Q: The target is a heavy-metal-associated domain-containing protein from Bacillota, possibly just one domain of it, and the binder is a nanobody.

Target sequence: MKKLMIMLGNLNCPTCASKVETALARMDGIGSAKVSFGSGVLNIEYDESKVSEERIKQAINRFGVEVTGIFPGKQG

Starting nanobody: QVQLVESGGGLAQAGGSLRLSCAASGRTISDFLMAWFRQPPGKEREFVAAGFWSDGSTYYADSVKGRFTISRDNAKNTVYLQMNSLKPEDTAVYYCAAADESGDSPYYEFAYWGQGTQVTVSS

Folding the sequences together gives this model.
Amino acid sequence: MKKLMIMLGNLNCPTCASKVETALARMDGIGSAKVSFGSGVLNIEYDESKVSEERIKQAINRFGVEVTGIFPGKQG
Amino acid sequence: QVQLVESGGGLAQAGGSLRLSCAASGRTISDFLMAWFRQPPGKEREFVAAGFWSDGSTYYADSVKGRFTISRDNAKNTVYLQMNSLKPEDTAVYYCAAADESGDSPYYEFAYWGQGTQVTVSS
């Protein structure tokens, strides 16, 4: 599984964060998705063979949330 | 248990430059993913820049890419944000933040924040 930190903009409420989490968690290939509302950081773990980074960005954008940066996630 | 104190904010003209400093104490910045965030007037806090200690890689928000540079000085336990080609839209309170890599969390979580330093850019 690949891990990313995705920086979110236009994240205006805790409910919006929960909606993004729920939508991502339903996608085939997503292992986990967690939004920290205070920092606007999405931590995501996914299977690159099943879902692309671009599909993840598209899913986020559907809620009016912007992707403002993408970083490597924490490698345990 | 790391304390972060920002400094270097102030008033700048559009097209000008400022350098922000984030002095850390209690623990070494090499234990953390260090980042800058900003909160423009009336808006939510947003990401600006981050630097990874392990490979020295840096990452920037699209809005500041090519204009801002994050760096660090391990001997001074300090992180910097060099801000060039400033625009009025860069006006914000700038925060230094740290995410601890050594914890049990499977994610980077920015648990440590400074008090912020005001940057104001006039046209």

How does the starting design sit?

A: It covers the target's strands and adjoining loops. With residues numbered sequentially along each chain, not by an antibody scheme, L33 in CDR1 rests on target M5, while A50, F52 and Y59 in CDR2 surround target F71. CDR3 reaches target V41, N43 and K74, and framework residues F37, F47 and W113 add contacts around target M7 and S39. All structures and binding outcomes here are computed, not measured. Each round edits the best design so far, called the template.

Q: What does F52R+Y59L do in CDR2?

A: Predicted affinity increases, and this becomes the template. Both old rings lay against target F71 and P72. R52 keeps F71 and hydrogen-bonds to the target's G73 backbone, while L59 spreads across target M7, G69, I70 and F71. Leucine plausibly suits that nonpolar patch, though either edit could be responsible.

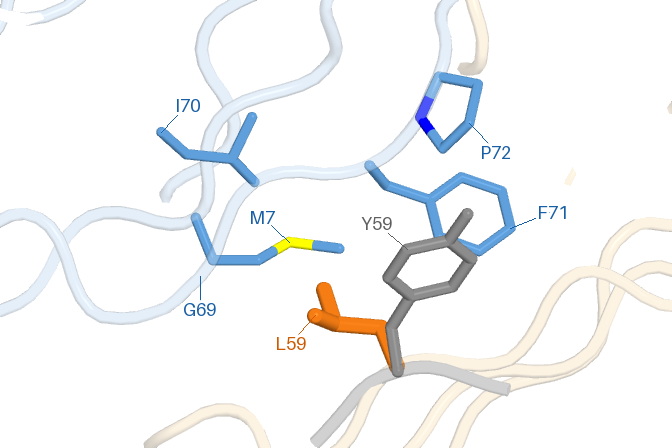
Y59L beside target M7, G69, I70, F71 and P72, with the old side chain gray, the new one orange and target residues blue. Only one of the repeated predictions is pictured each time, with dashes for its possible hydrogen bonds; the description keeps to bonds found in a majority of the models.

Q: And G103D+Y107F, in CDR3?

A: It is a predicted gain, and both edits carry forward. D103 replaces glycine's backbone hydrogen bond to target K74 with a salt bridge. F107 stays against target N43 but, lacking a hydroxyl, loses the bond to target S32. Binder P106 gains a backbone bond to target K3. The new charge pair may outweigh what is lost.

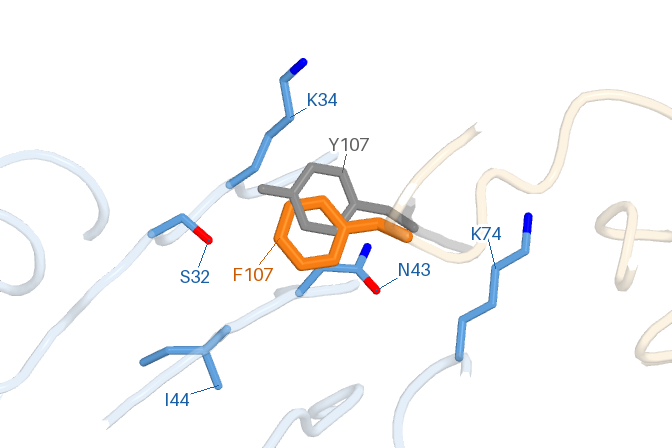
Y107F with target S32, K34, N43, I44 and K74.

Q: How does R52V+S57W fare?

A: It ranks lower, so the template stays. V52 still touches target F71 but cannot make arginine's hydrogen bond to target G73. W57 adds target P72 to serine's contact with F71, yet the wider coverage brings no net benefit.

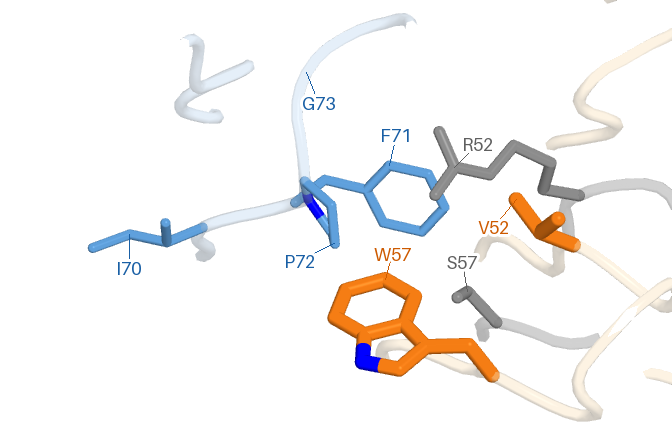
R52V+S57W beside target I70, F71, P72 and G73.

Q: What about D100T+D103S?

A: This is expected to be a weaker binder. T100 preserves the backbone bond to target K74, but S103 offers that lysine a neutral hydrogen bond in place of a salt bridge. Binder P106 also lets go of target K3. Removing two negative charges near a lysine is a likely cost.

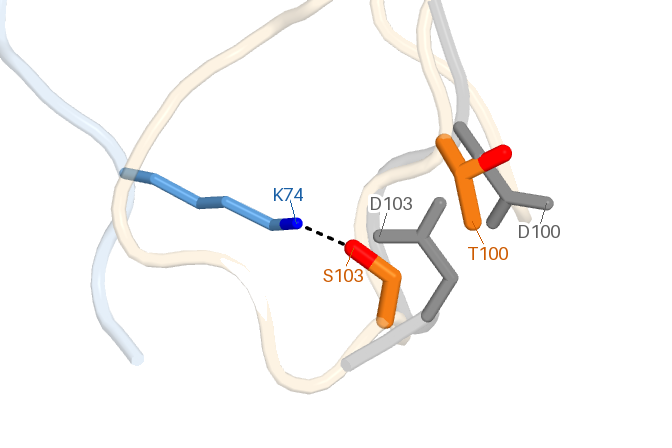
D100T+D103S with target K74.

Q: What comes of E101L+S105G?

A: Predicted affinity decreases. E101 only grazed target K74, and L101 finds no lasting partner. G105 keeps its backbone bond to K74, but binder D103 loses its salt bridge. Glycine's flexibility may loosen the loop that positions the charge.

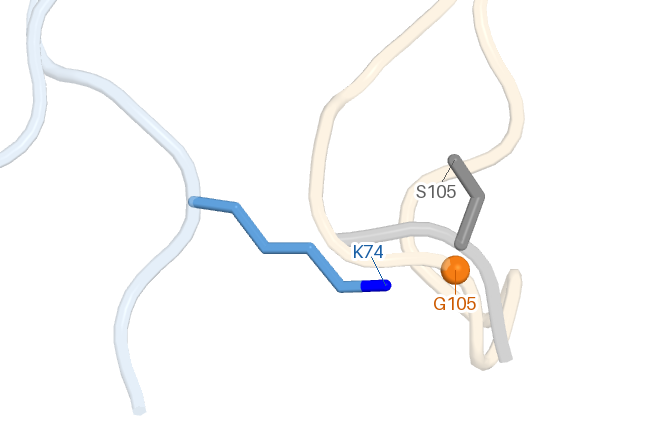
S105G with target K74.

Q: And D103L+S105V?

A: That is a large predicted loss. Both the salt bridge from 103 and the backbone bond from 105 to target K74 disappear, and new backbone bonds elsewhere do not compensate. Two hydrophobic side chains seem poorly suited to holding a charged lysine.

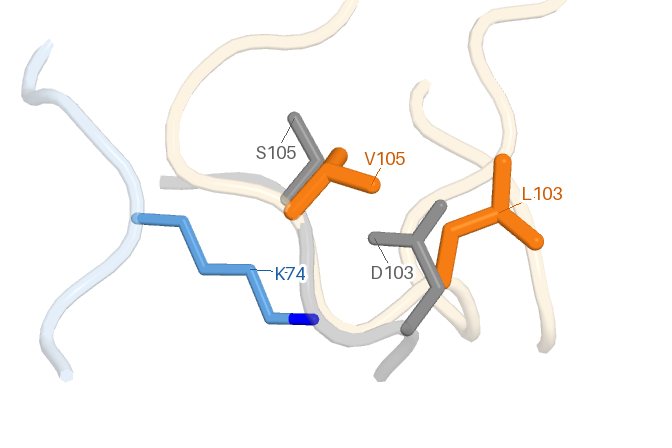
D103L+S105V with target K74.

Q: How does S102T+S105A compare?

A: It ranks about the same, and the template is unchanged. Neither serine nor threonine at 102 has a steady target contact, and A105 keeps the backbone bond to target K74. The serine hydroxyl at 105 therefore looks dispensable.

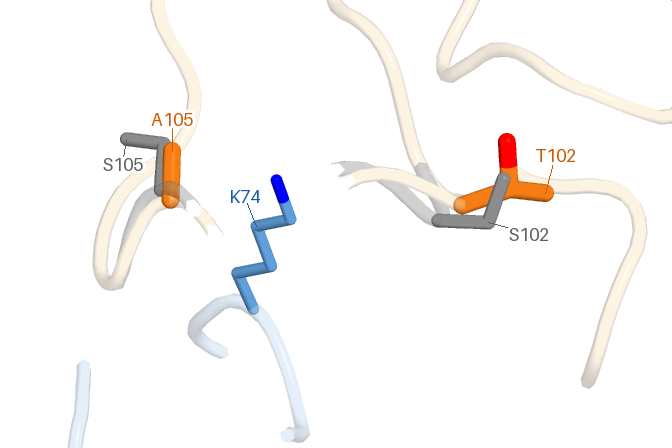
S102T+S105A with target K74.

Q: What happens with Y108A+A111D, further along CDR3?

A: It is expected to be a stronger binder and becomes the template. A108 gives up tyrosine's packing against target M5 and K74 but retains the backbone bond to target N43. Position 111 has no steady contact before or after. Binder D103 adds a backbone bond to K74, and binder R52 switches from the target's G73 backbone to that of P72. Removing the ring may let the loops settle, though the contacts give no clear explanation.

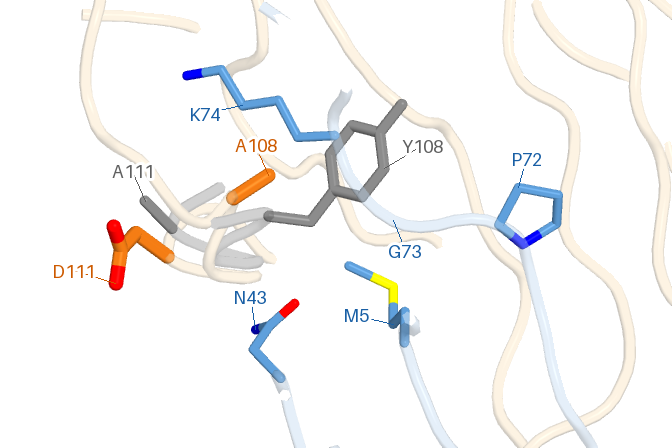
Y108A+A111D with target M5, N43, P72, G73 and K74.

Q: What about L33Q+S57T, in CDR1 and CDR2?

A: It ranks far lower. In the template, L33 touches target M5 and F71, and S57 also meets F71. The variant cannot be placed reliably, so its contacts are unknown. A polar glutamine against that hydrophobic patch is one possible cause.

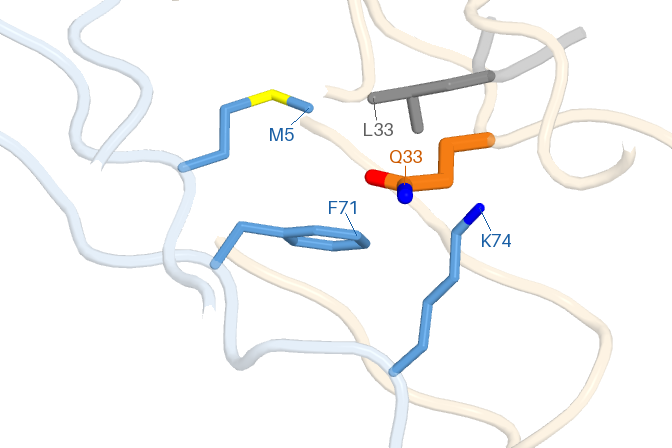
L33Q with target M5, F71 and K74.

Q: And S57E+L59V?

A: The pair gives a predicted loss. E57 reaches target P72 as well as F71, but the shorter V59 drops target M7 and I70, keeping G69 and F71. Reduced reach or a charge beside nonpolar residues could each be costly.

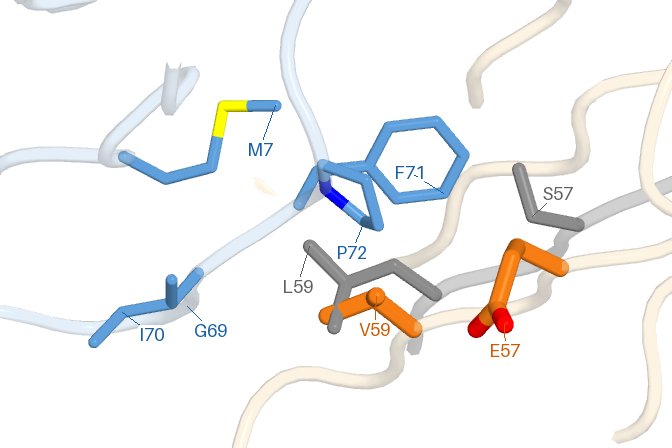
S57E+L59V beside target M7, G69, I70, F71 and P72.

Q: What does A50V+S57G do?

A: Predicted affinity increases, making this the template. Alanine at 50 only brushed target F71, whereas valine packs against it, and G57 largely withdraws from the same ring. Binder A108 also gains contact with target K74. The ring may be better served by a nonpolar group at 50 than by serine at 57, but the two effects are not separated.

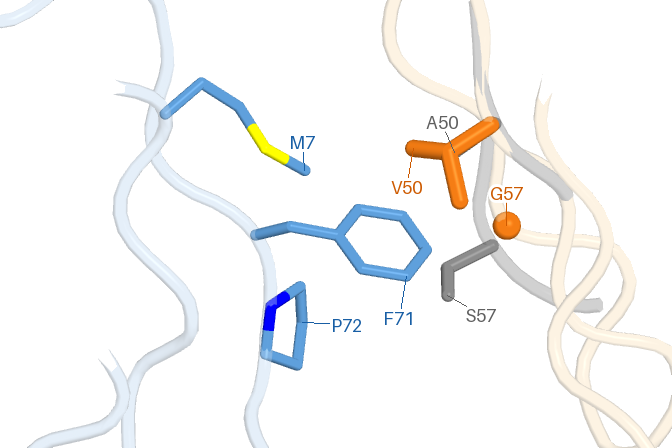
A50V+S57G beside target M7, F71 and P72.

Q: How does D103S+F107R turn out?

A: It is expected to be a much weaker binder. S103 loses both of aspartate's links to target K74. In the template, F107 lies across target S32, K34, N43, I44 and E45, while R107 merely skims K34, whose like charge may repel it. Two parts of the CDR3 interface go at once.

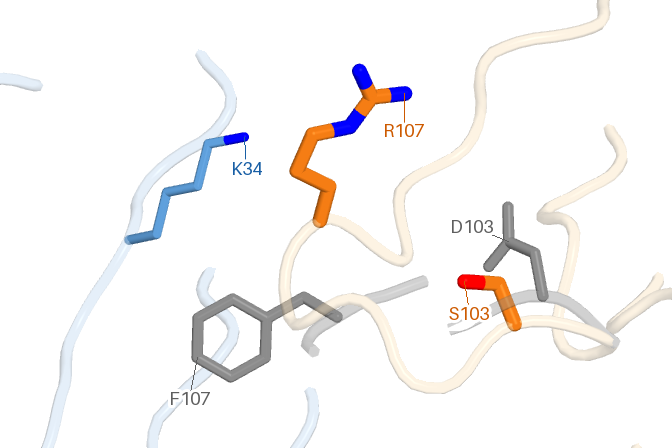
D103S+F107R near target K34, with the old binder laid onto the new pose.

Q: And L33F+F107Y?

A: Predicted affinity decreases sharply. F33 keeps leucine's contacts with target M5 and F71 and adds K74, while Y107 loses target I44 and E45. Binder R52 and P106 also lose their hydrogen bonds. Extra bulk at 33 or the restored hydroxyl at 107 may disturb the fit.

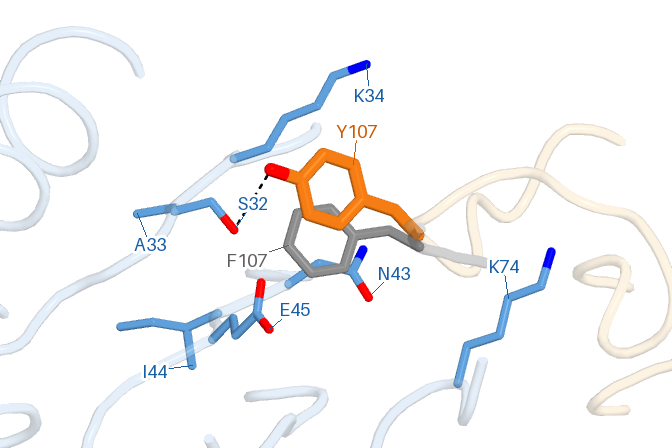
F107Y with target residues including S32, K34, N43, I44 and E45.

Q: What is the effect of L59I+E101W?

A: It ranks far lower. I59 loses leucine's contact with target M7. W101 lies against target M5, G73 and K74, where glutamate hardly touched, but binder R52 loses its bond to target P72 and binder F107 covers less. The large ring may gain its place at the expense of existing contacts.

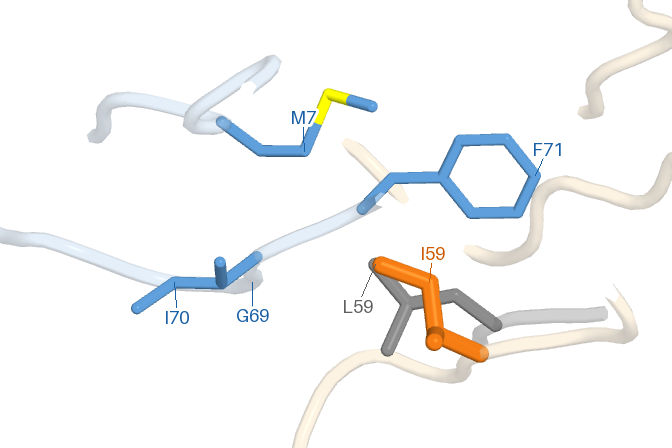
L59I beside target M7, G69, I70 and F71.

Q: What about G57L+L59V?

A: The result is a large predicted loss. L57 packs against target F71 and P72, where glycine made little contact, while V59 again misses target M7. Binder F107 also loses part of its footing. This fits a preference for little bulk at 57 and leucine at 59, without isolating either.

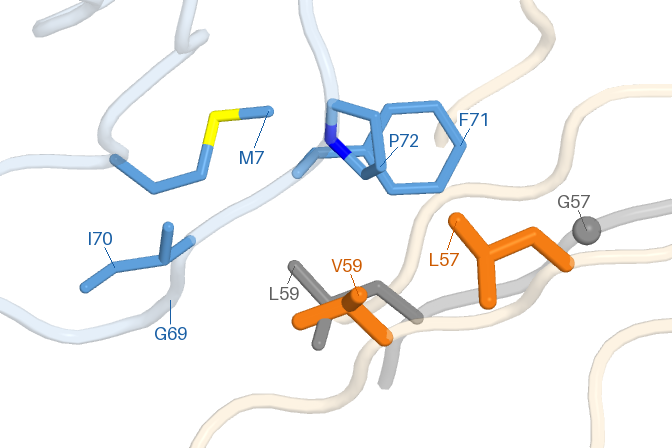
G57L+L59V beside target M7, G69, I70, F71 and P72.

Q: How does R52G+F107L compare?

A: Predicted affinity decreases steeply. G52 has no side chain to replace arginine's contact with target F71 or its bond to the P72 backbone. L107 holds only target K34 and N43, suggesting that hydrophobicity alone cannot stand in for a broad, flat ring on these strands.

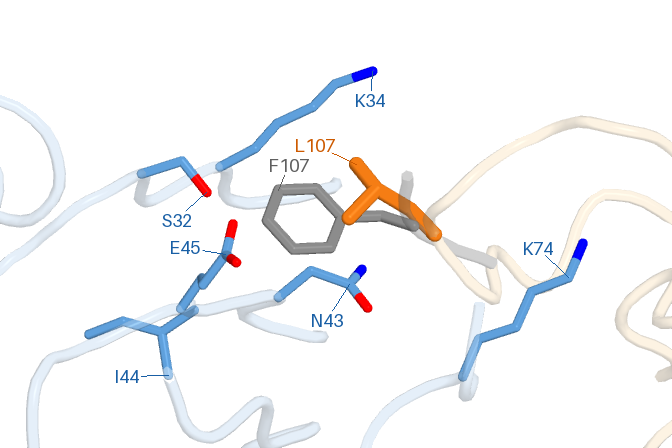
F107L with target S32, K34, N43, I44, E45 and K74.

Q: And D103S+F110Y?

A: This is expected to be a far weaker binder. In the template, D103 pairs with target K74, and F110 sits on target M5, S39 and V41. The variant's placement is too uncertain to read contacts from. The hydroxyl at 110 may fit badly, but D103S also appears in other lower-ranked pairs.

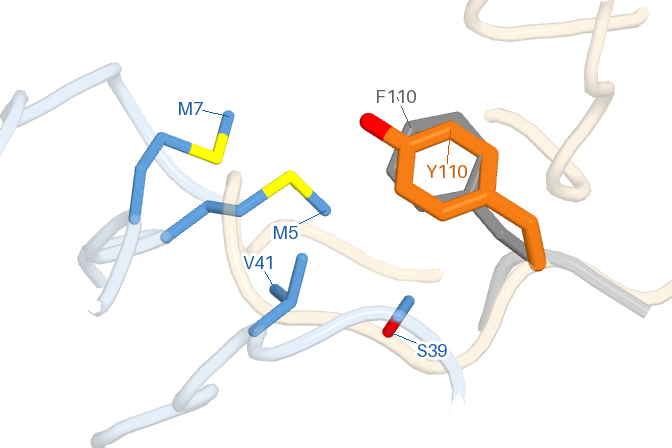
F110Y near target M5, M7, S39 and V41, with the variant laid onto the template's pose.

Q: What does P106D+A108V do?

A: It ranks lower. D106 loses proline's backbone bond to target K3 and only grazes that lysine and target K74, forming no salt bridge. V108 keeps the bond to target N43 but packs against target M5 instead of K74. Proline's rigidity may be worth more here than another negative charge.

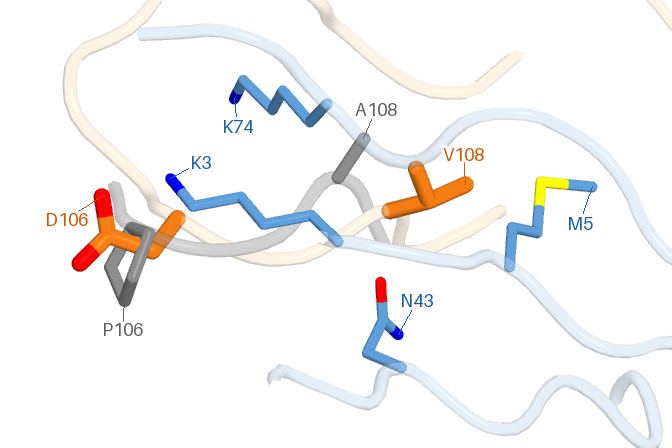
P106D+A108V with target K3, M5, N43 and K74.

Q: How about D103E+F110V?

A: It brings a large predicted loss. E103 keeps the negative charge yet has no steady hold on target K74. V110 loses target M5 and V41 and scarcely reaches S39. The binder also shifts on the target, so the missing salt bridge could reflect either glutamate's extra length or the removal of the ring.

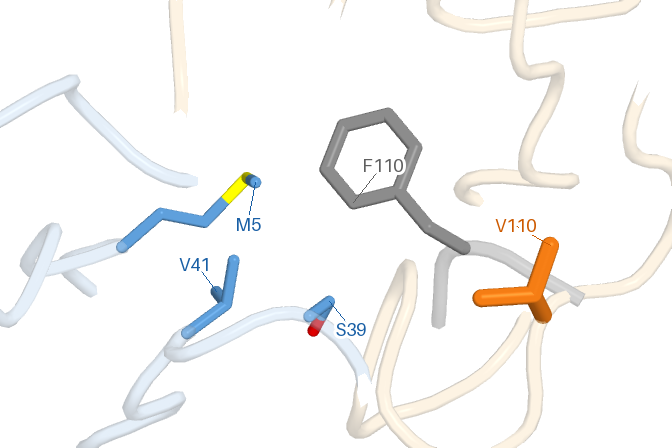
F110V with target M5, S39 and V41.

Q: Which design is best overall?

A: It is the template carrying A50V+F52R+S57G+Y59L+G103D+Y107F+Y108A+A111D. It ranks far higher than the start, and its interface is predicted with confidence.

Final sequence: QVQLVESGGGLAQAGGSLRLSCAASGRTISDFLMAWFRQPPGKEREFVAVGRWSDGGTLYADSVKGRFTISRDNAKNTVYLQMNSLKPEDTAVYYCAAADESDDSPFAEFDYWGQGTQVTVSS

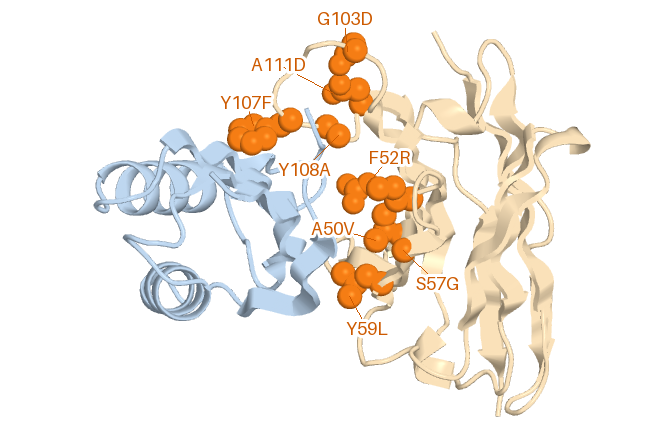
The final complex, with the target pale blue, the binder pale orange and side chains that differ from the start as orange spheres.

Q: What does this target want from a binder?

A: The predictions favor medium-sized nonpolar side chains over target M5, M7 and F71, supplied by binder L33, V50 and L59. Beside them, R52 combines packing with a hydrogen bond to the target backbone, and position 57 stays small. Framework F37, F47 and W113 support the interface at target M7 and S39.

In CDR3, they favor phenylalanines at 107 and 110 across the strands, and aspartate at 103 facing target K74. A small residue at 105, proline at 106 and alanine at 108 provide backbone bonds to target K74, K3 and N43. The unedited binder E109 adds a salt bridge to target K34 and a hydrogen bond to target S36.

They disfavor losing the D103 salt bridge, replacing either phenylalanine or L33, shrinking R52, putting valine or isoleucine at 59, and adding bulk at 57 or 101 simply to touch more surface. Because every round changes a pair of residues, these preferences for individual positions remain inferences.